# Substitutions in a minibinder against a GCN5-related N-acetyltransferase

The target is a GCN5-related protein N-acetyltransferase from Actinomycetes.

Target sequence: MQDDPYVFRQSAPSIAEYVRLRSTSGLSPRTPEQAAGAVANSWAFCHVRHAPTDTAVAMGRIIGDGGWYFHIADMATLPDHQRRGLGRRILTWLLDEIATRAPANPYVTLMADAPGRPLYRSMGFVPTEPHSIGMRLG

Starting binder sequence: MSEEELIKEYKKEAKEIFEKLDKLFDEIQEKMKEKKAEGKLNNGYYDAVDDAFFFVDDELYEAIYHGSKNYEKILEKAEEYYEILEKVYEEI

Predicted structure:
């Protein structure tokens, strides 16, 4: 039996890979300048490569202060590589990073698009409504 | 048949049904995209598609590469989801 074709990396993808991952996964596009900020300034960042094609195919990151407020962002998996558990592997690693590196009682948030909600619920995320609601600047 | 040989055969079967499911998902997603663009999409099937997606993503793929405590149940669920998705494809 051949090994799993995916290789996990505990680092950001390149700027070009970040841009491609967002656009091809159906997320709003970001410029290379915006991507450079994410790549350089995330508190934690990981990605998955598909070894046979040497291609970055999934990613996820944490924006956070290292103290208590942590936001999971850029959870993305290329369509052709979905349904292969990559989101769970990424999210598991990100949560483990918080558990080992941050002080006790972190506050961990994300914005959950519909396709990801089963995964996030399975890992313990709950809606903040009705106590709090997500808001964005229009 | 040894336990190791049995597990190898189960993983082979799981991979075969995974590939069938994966292909059928792509076909359903493409047809849904086309039907939605035409304003003709029967959208009563999103929950069934999402449940199957999560099973494949969470249980089936894991069984292929990392093992399972009950391969027979995994394969049975996979076949059931395949039949469900075939009906979804026909009806959307």
């Amino acid at each position: 039996m051949q090994d799993d074709p995916y290789v996990f990396r505990q680092s950001a993808p390149s700027i070009a890979e970040y841009v491609r991952l967002r656009s091809t996964s159906g997320l709003s596009p970001r410029t290379p300048e915006q991507a450079a900020g994410a790549v350089a300034n995330s508190w934690a960042f990981c990605h998955v490569r598909h070894a046979p094609t040497d291609t970055a195919v999934a990613m996820g990151r944490i924006i956070g202060d290292g103290g208590w407020y942590f936001h999971i962002a850029d959870m993305a998996t290329l369509p052709d590589h979905q349904r292969r558990g990559l989101g769970r592997r990424i999210l598991t690693w990100l949560l483990d990073e918080i558990a080992t590196r941050a002080p006790a009682n972190p506050y961990v948030t994300l914005m959950a698009d519909a396709p990801g909600r089963p995964l996030y619920r399975s890992m313990g995320f709950v809606p903040t409504e009705p106590h709090s609601i997500g808001m964005r600047l229009g | 048949m040894s336990e190791e040989e049995l597990i190898k055969e189960y993983k082979k079967e799981a991979k075969e049904i995974f590939e069938k499911l994966d292909k059928l998902f792509d076909e359903i997603q493409e047809k849904m995209k086309e039907k939605k663009a035409e304003g003709k999409l029967n959208n009563g099937y999103y929950d069934a598609v999402d449940d199957a997606f999560f099973f494949v993503d969470d249980e089936l793929y894991e069984a292929i590469y990392h093992g399972s405590k009950n391969y027979e149940k995994i394969l049975e669920k996979a076949e059931e989801y395949y039949e469900i998705l075939e009906k979804v494809y026909e009806e959307i």

All structures and binding effects described here are computed, not measured.

## Mutant 1

Q: With Q29F, F54I and Y65N, does the starting binder become less sticky toward the target?

A: Yes, it is predicted to be less sticky, and no reliable complex emerges. Originally, binder Gln29 on helix 1 grazes target Arg83. On helix 2, Phe54 rests against target Pro118, Leu119 and Ser122, and Tyr65 against target Asp3, Asp4 and Pro5. Removing two aromatic rings may cost packing, though no substitution can be blamed individually. The starting design stays.

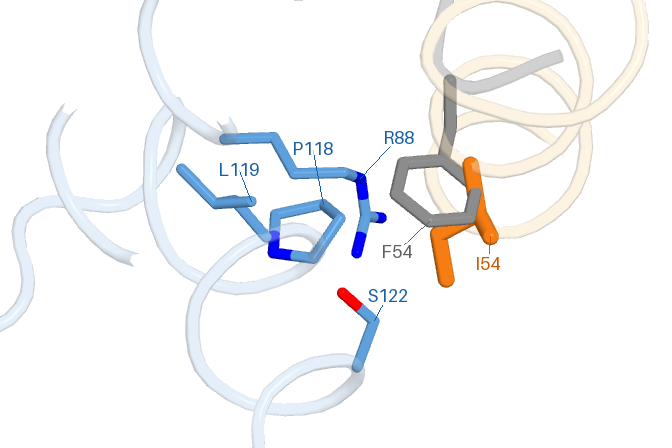
F54I beside target Arg88, Pro118, Leu119 and Ser122, with the old side chain gray, the new one orange and target residues blue. Each close-up shows one of several predicted models, with close polar atoms joined by dashes; only those that persist from model to model count as bonds in the text.

## Mutant 2

Q: Does binding survive D57S intact?

A: Yes, and predicted binding improves greatly. Binder Asp57 on helix 2 hydrogen-bonds to the backbone of target Arg83, Arg84 and Gly85. Serine bonds only to Gly85 and still lies against Arg83. Binder Asp58 gains packing against target Arg88, while binder Phe53 and Val56 lose theirs against target Gln82 and Arg83, respectively. A small, neutral side chain probably suits this loop because it avoids burying a charge. D57S is carried forward.

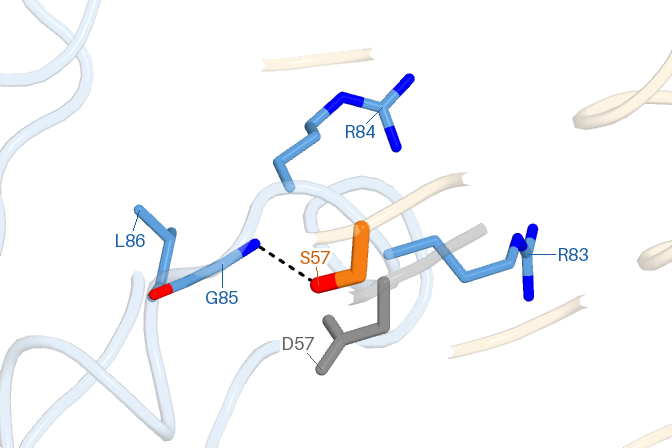
D57S with target Arg83, Arg84, Gly85 and Leu86.

## Mutant 3

Q: Do F18H, Q29E, Y45F and S57D together favour or disfavour binding?

A: They strongly disfavour predicted binding, leaving the binder's placement uncertain. In the best design so far, Phe18 lies against target Arg84, Gln29 skims target Gln82 and Arg83, and Tyr45 makes no lasting contact. S57D undoes the serine substitution beside target Gly85, so it probably contributes to the loss.

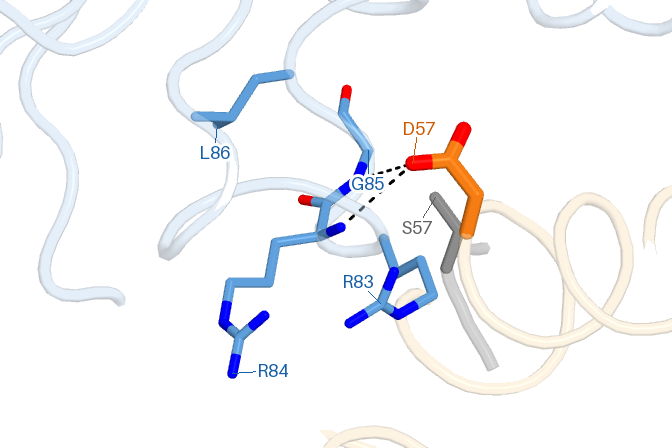
S57D with target Arg83, Arg84, Gly85 and Leu86.

## Mutant 4

Q: How would you characterise the impact of F18H alone on the bound state?

A: The modelled bound state is greatly destabilised, with no dependable arrangement. Binder Phe18 on helix 1 offers target Arg84 a broad, nonpolar ring, a good surface for a long arginine side chain. Histidine is smaller and more polar, and presumably supports it less well.

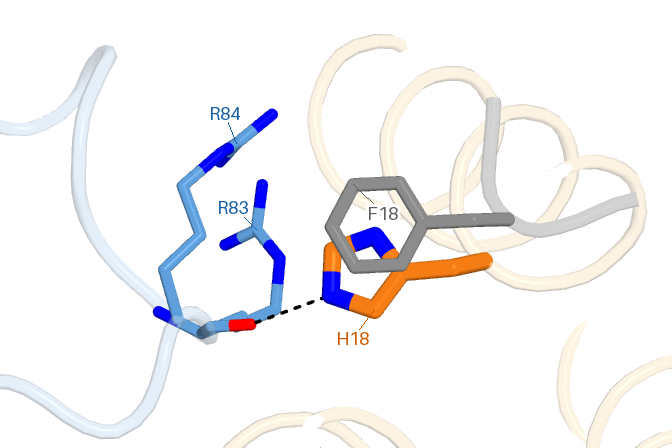
F18H with target Arg83 and Arg84.

## Mutant 5

Q: Would you expect F25E to loosen the binder's hold?

A: Yes, the predicted hold is much looser, and the binder finds no clear position. Its Phe25 on helix 1 normally lies against target Arg83. Glutamate could in principle pair with arginine, but here it removes the ring and adds charge beside binder Asp22 and Asp26, possibly crowding like charges together.

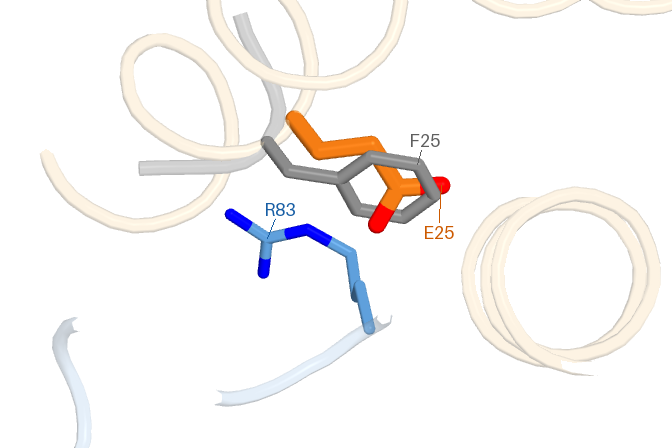
F25E with target Arg83.

## Mutant 6

Q: Is D22F harmful or helpful?

A: Very harmful, according to the prediction, which yields no trustworthy complex. Binder Asp22 on helix 1 forms salt bridges with both target Arg83 and Arg84. Phenylalanine can make neither, so lost charge pairing is a likely cause, perhaps compounded by bulk.

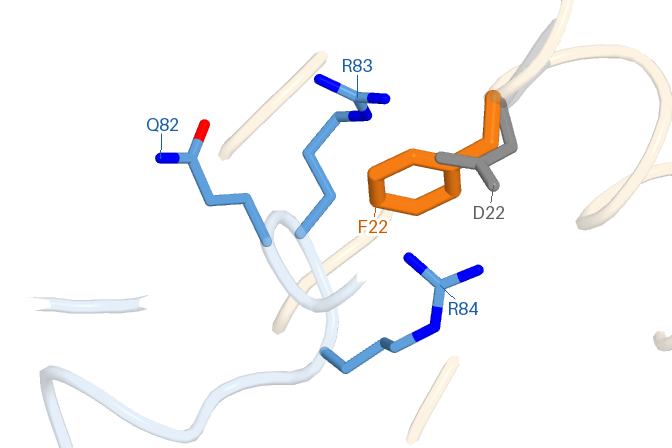
D22F laid onto the earlier design's pose, with target Gln82, Arg83 and Arg84.

## Mutant 7

Q: Do F25L, D26N and E59Q make the binder less sticky?

A: Yes, it is computed to be far less sticky, with its placement unresolved. Binder Phe25 and Asp26 both engage target Arg83, through packing and a salt bridge respectively, while binder Glu59 has no steady partner. Leucine lacks the flat ring and asparagine lacks the charge, so together they may undermine the site that holds this arginine.

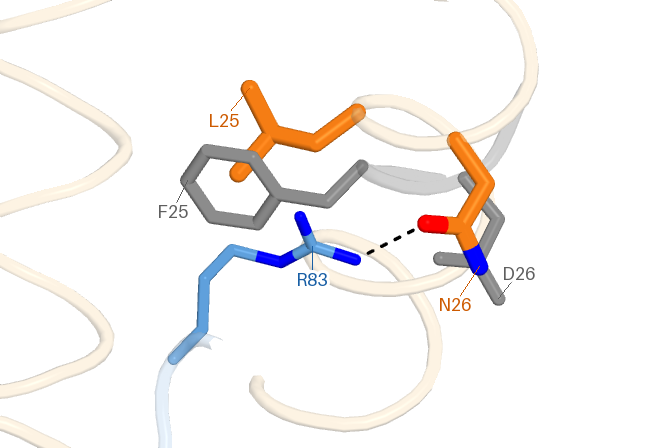
F25L and D26N with target Arg83.

## Mutant 8

Q: Does binding come through F18E intact?

A: No, predicted binding weakens sharply, and no convincing complex forms. Binder Phe18 contacts target Arg84, yet an opposite charge fails to replace it. Taken with F18H, this suggests that the position needs nonpolar surface more than a polar partner for the arginine.

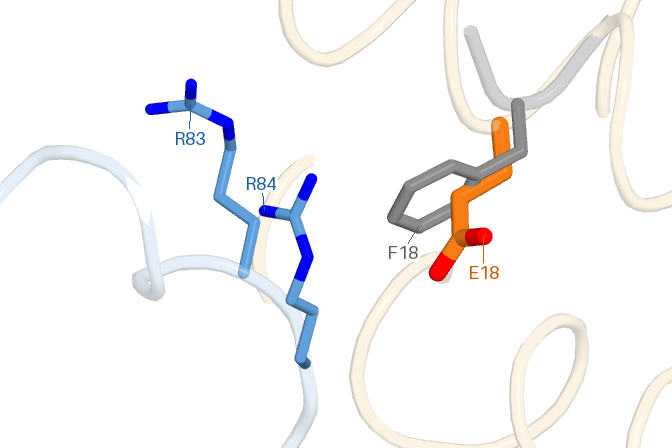
F18E laid onto the earlier design's pose, with target Arg83 and Arg84.

## Mutant 9

Q: Is binding favoured or disfavoured by F18E, Q29N, F53Q and S57K?

A: It is heavily disfavoured in the prediction, and the new contacts cannot be trusted. F18E is already damaging alone. The binder also gives up Phe53, which leans on target Arg83, and Ser57, which bonds to target Gly85; its Gln29 makes only light contact. Lysine may be too long and positive for this arginine-rich loop, but its effect is not isolated.

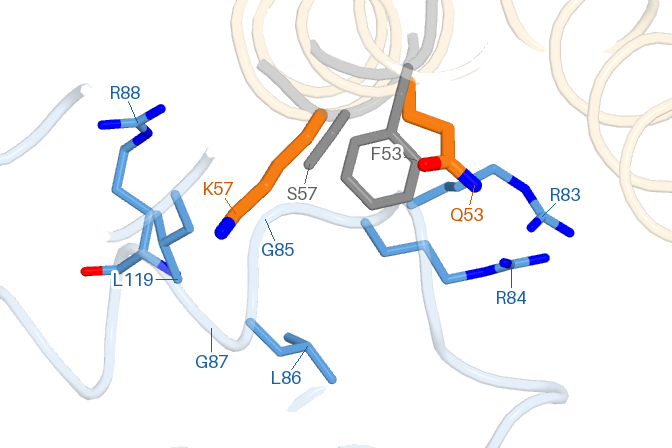
S57K and F53Q laid onto the earlier design's pose, with target Arg83 through Arg88 and Leu119.

## Mutant 10

Q: What do Y45F, D50T and D58F do to the bound state?

A: They greatly destabilise the modelled bound state, leaving its geometry uncertain. On binder helix 2, Tyr45 has no regular partner, Asp50 touches target Pro118, and Asp58 both packs and forms a salt bridge with target Arg88. Losing that bridge is a plausible cause, although the other substitutions may contribute.

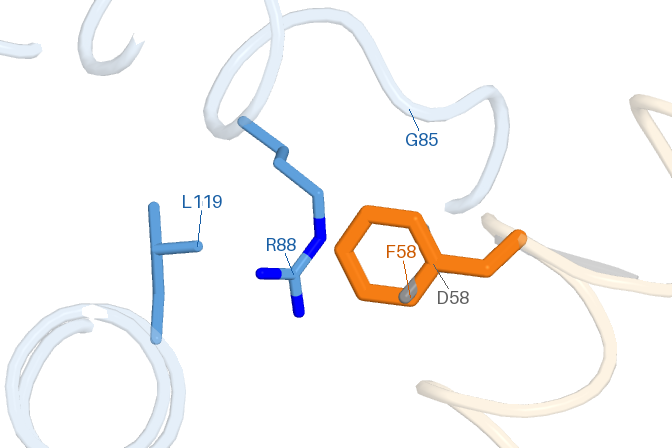
D58F laid onto the earlier design's pose, with target Gly85, Arg88 and Leu119.

## Mutant 11

Q: Would you expect D22W, F53W and Y61D to loosen the hold?

A: Yes, the computed hold loosens severely, with no settled binding position. Bulky tryptophans replace binder Asp22 and Phe53 around target Arg83. Binder Tyr61 on helix 2 normally hydrogen-bonds to target Asp4 and nestles against target Asp4, Tyr6 and Arg84. Aspartate there would lose the ring and might repel Asp4. Any of these changes could be responsible.

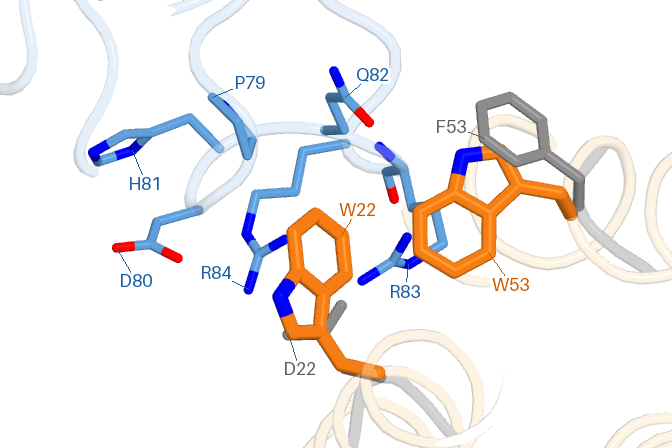
D22W and F53W laid onto the earlier design's pose, with target Pro79 through Arg84.

## Mutant 12

Q: Are F18R, D22E, V56F and S57D harmful or helpful?

A: Very harmful together, the prediction suggests, and no credible complex results. The binder loses the Phe18 ring against target Arg84 and the serine beside target Gly85, both at positions that matter individually. D22E lengthens a salt-bridging side chain, and V56F enlarges one that only brushes target Arg83. Their separate effects are unknown.

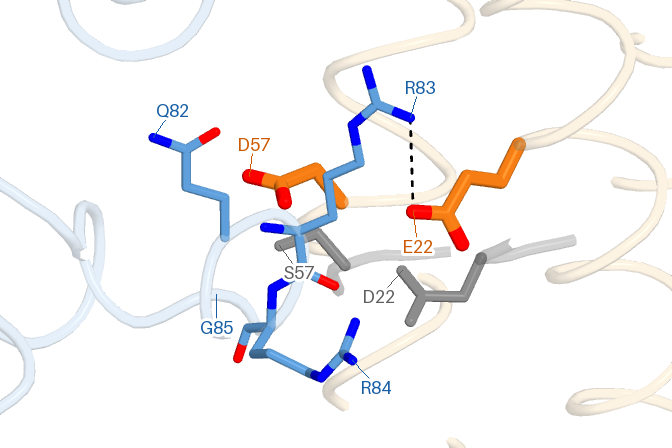
S57D and D22E with target Gln82, Arg83, Arg84 and Gly85.

## Mutant 13

Q: With D50Y, F53D and I74V, does the binder become less sticky?

A: No, it is predicted to become stickier. On binder helix 2, Asp50 touches target Pro118, whereas Tyr50 reaches target Ala114 and Pro115, a nonpolar patch suited to a ring. Binder Asp53 keeps the phenylalanine's packing against target Arg83 and adds a salt bridge. Position 74 on helix 3 has no steady target contact either way.

Binder Phe54 and Val56 also regain contact with target Ser122 and Arg83, respectively. The tyrosine, the bridge or both may explain the gain. All three substitutions are carried forward.

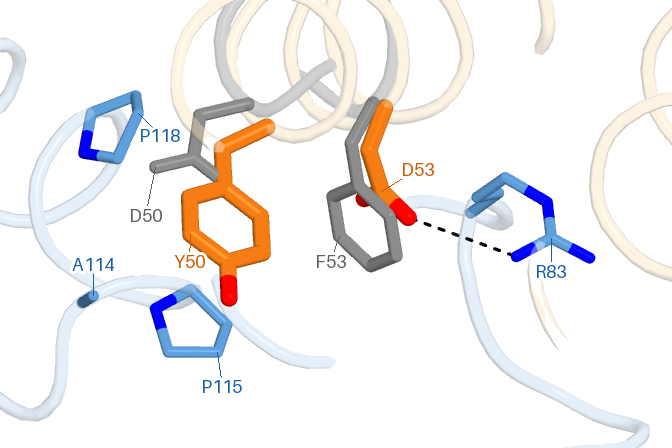
D50Y and F53D with target Arg83, Ala114, Pro115 and Pro118, the old binder laid onto the new pose.

## Mutant 14

Q: Does binding survive F18H intact in this updated design?

A: No, predicted binding is far weaker than in the best design so far. Binder His18 still lies against target Arg84 and even adds a hydrogen bond to the target Arg83 backbone. However, binder Ser57 loses its bond to target Gly85, while target Asp4 loses packing from binder Tyr61 and a hydrogen bond from binder His66. Phenylalanine may therefore help seat the wider interface, and it is kept.

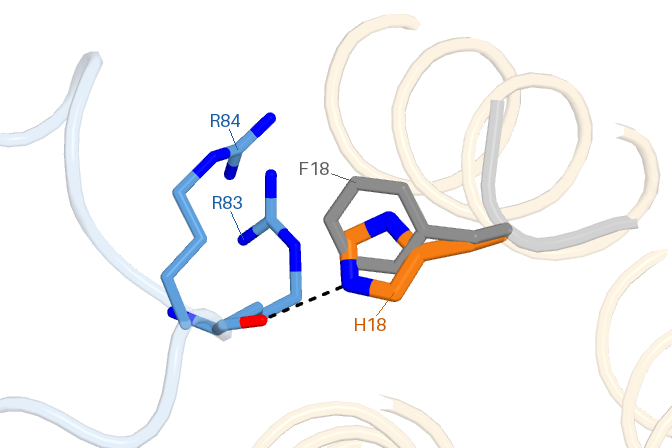
F18H with target Arg83 and Arg84.

## Mutant 15

Q: Does E86K favour or disfavour binding?

A: It does neither, as predicted binding stays about the same. Binder position 86 on helix 3 makes no lasting target contact as glutamate or lysine, which probably explains why reversing its charge matters little. The substitution is not kept.

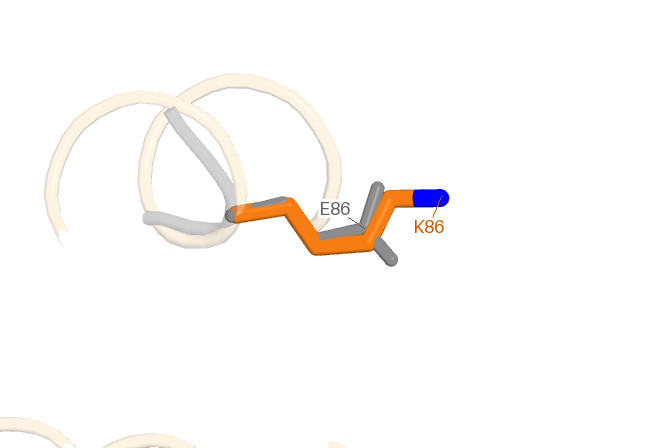
E86K, with no target residue close enough to be drawn.

## Mutant 16

Q: How would you characterise the impact of Q29E, Y50D and S57E on the bound state?

A: The computed bound state is strongly destabilised and poorly defined. Y50D removes the ring from target Ala114 and Pro115, and Q29E adds charge at a glancing contact with target Gln82 and Arg83. S57E returns an acid to the position beside the target loop's backbone, where it may fit poorly, as aspartate seems to.

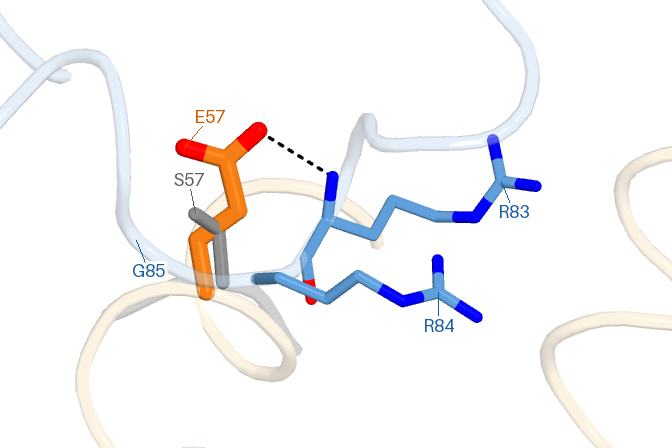
S57E with target Arg83, Arg84 and Gly85.

## Mutant 17

Q: Would you expect K15L, F25Q, E30A and D47E to loosen the hold?

A: No, they tighten the predicted hold. On binder helix 1, Gln25 preserves the phenylalanine's packing against target Arg83 and adds a hydrogen bond to it. That arginine also gains a backbone hydrogen bond with binder Asp22 but loses its salt bridge with binder Asp53. Binder Leu15 only grazes target Met1, where lysine makes fuller contact, and binder positions 30 and 47 have no steady partners before or after.

Unlike glutamate, glutamine may engage the arginine without crowding nearby acids, though its contribution is not isolated. All four substitutions are carried forward.

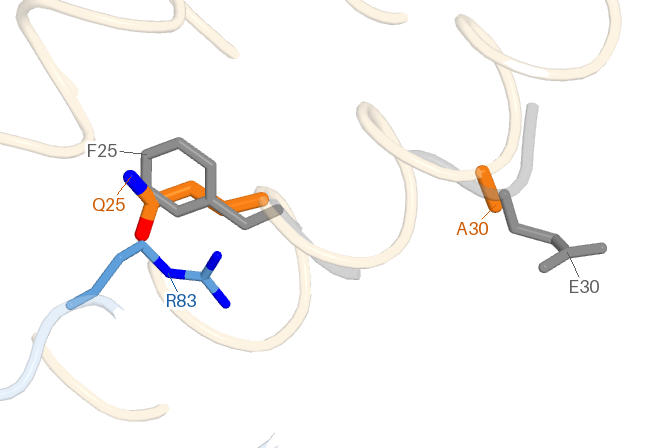
F25Q and E30A with target Arg83.

## The final design

Mutant 17 is the best design overall and is predicted to bind far better than the start. It carries K15L, F25Q, E30A, D47E, D50Y, F53D, D57S and I74V.

Final sequence: MSEEELIKEYKKEALEIFEKLDKLQDEIQAKMKEKKAEGKLNNGYYEAVYDADFFVSDELYEAIYHGSKNYEKVLEKAEEYYEILEKVYEEI

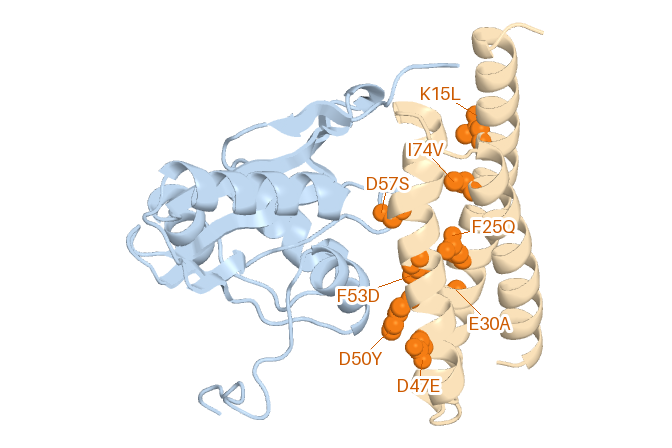
The whole final complex, with the target pale blue, the binder pale orange and side chains that differ from the start as orange spheres.

## What this target wants from a binder

The predictions favour a binder built around the target's Arg83, Arg84 and Gly85 loop. Single substitutions give the clearest guidance: phenylalanine at binder position 18 to support Arg84, aspartate at 22 to bridge both arginines, and a small, neutral serine at 57 to meet the Gly85 backbone. Binder Gln25, Asp26 and Asp53 complete the site around target Arg83, although the evidence for them comes from combined substitutions.

Around this centre, the favoured design uses aromatic side chains: binder Tyr50 and Phe54 on the target helix bearing Pro115 and Pro118, and binder Tyr61 and Tyr65 near target Asp4. Binder Asp58 supplies an acid for target Arg88. These positions, too, are only changed in combination.

The predictions argue against polar or charged replacements at binder position 18, a bulky ring at 22, glutamate at 25, and larger, charged side chains at 57. Although this target surface is rich in arginine, an acid appears useful only where its position suits the pairing.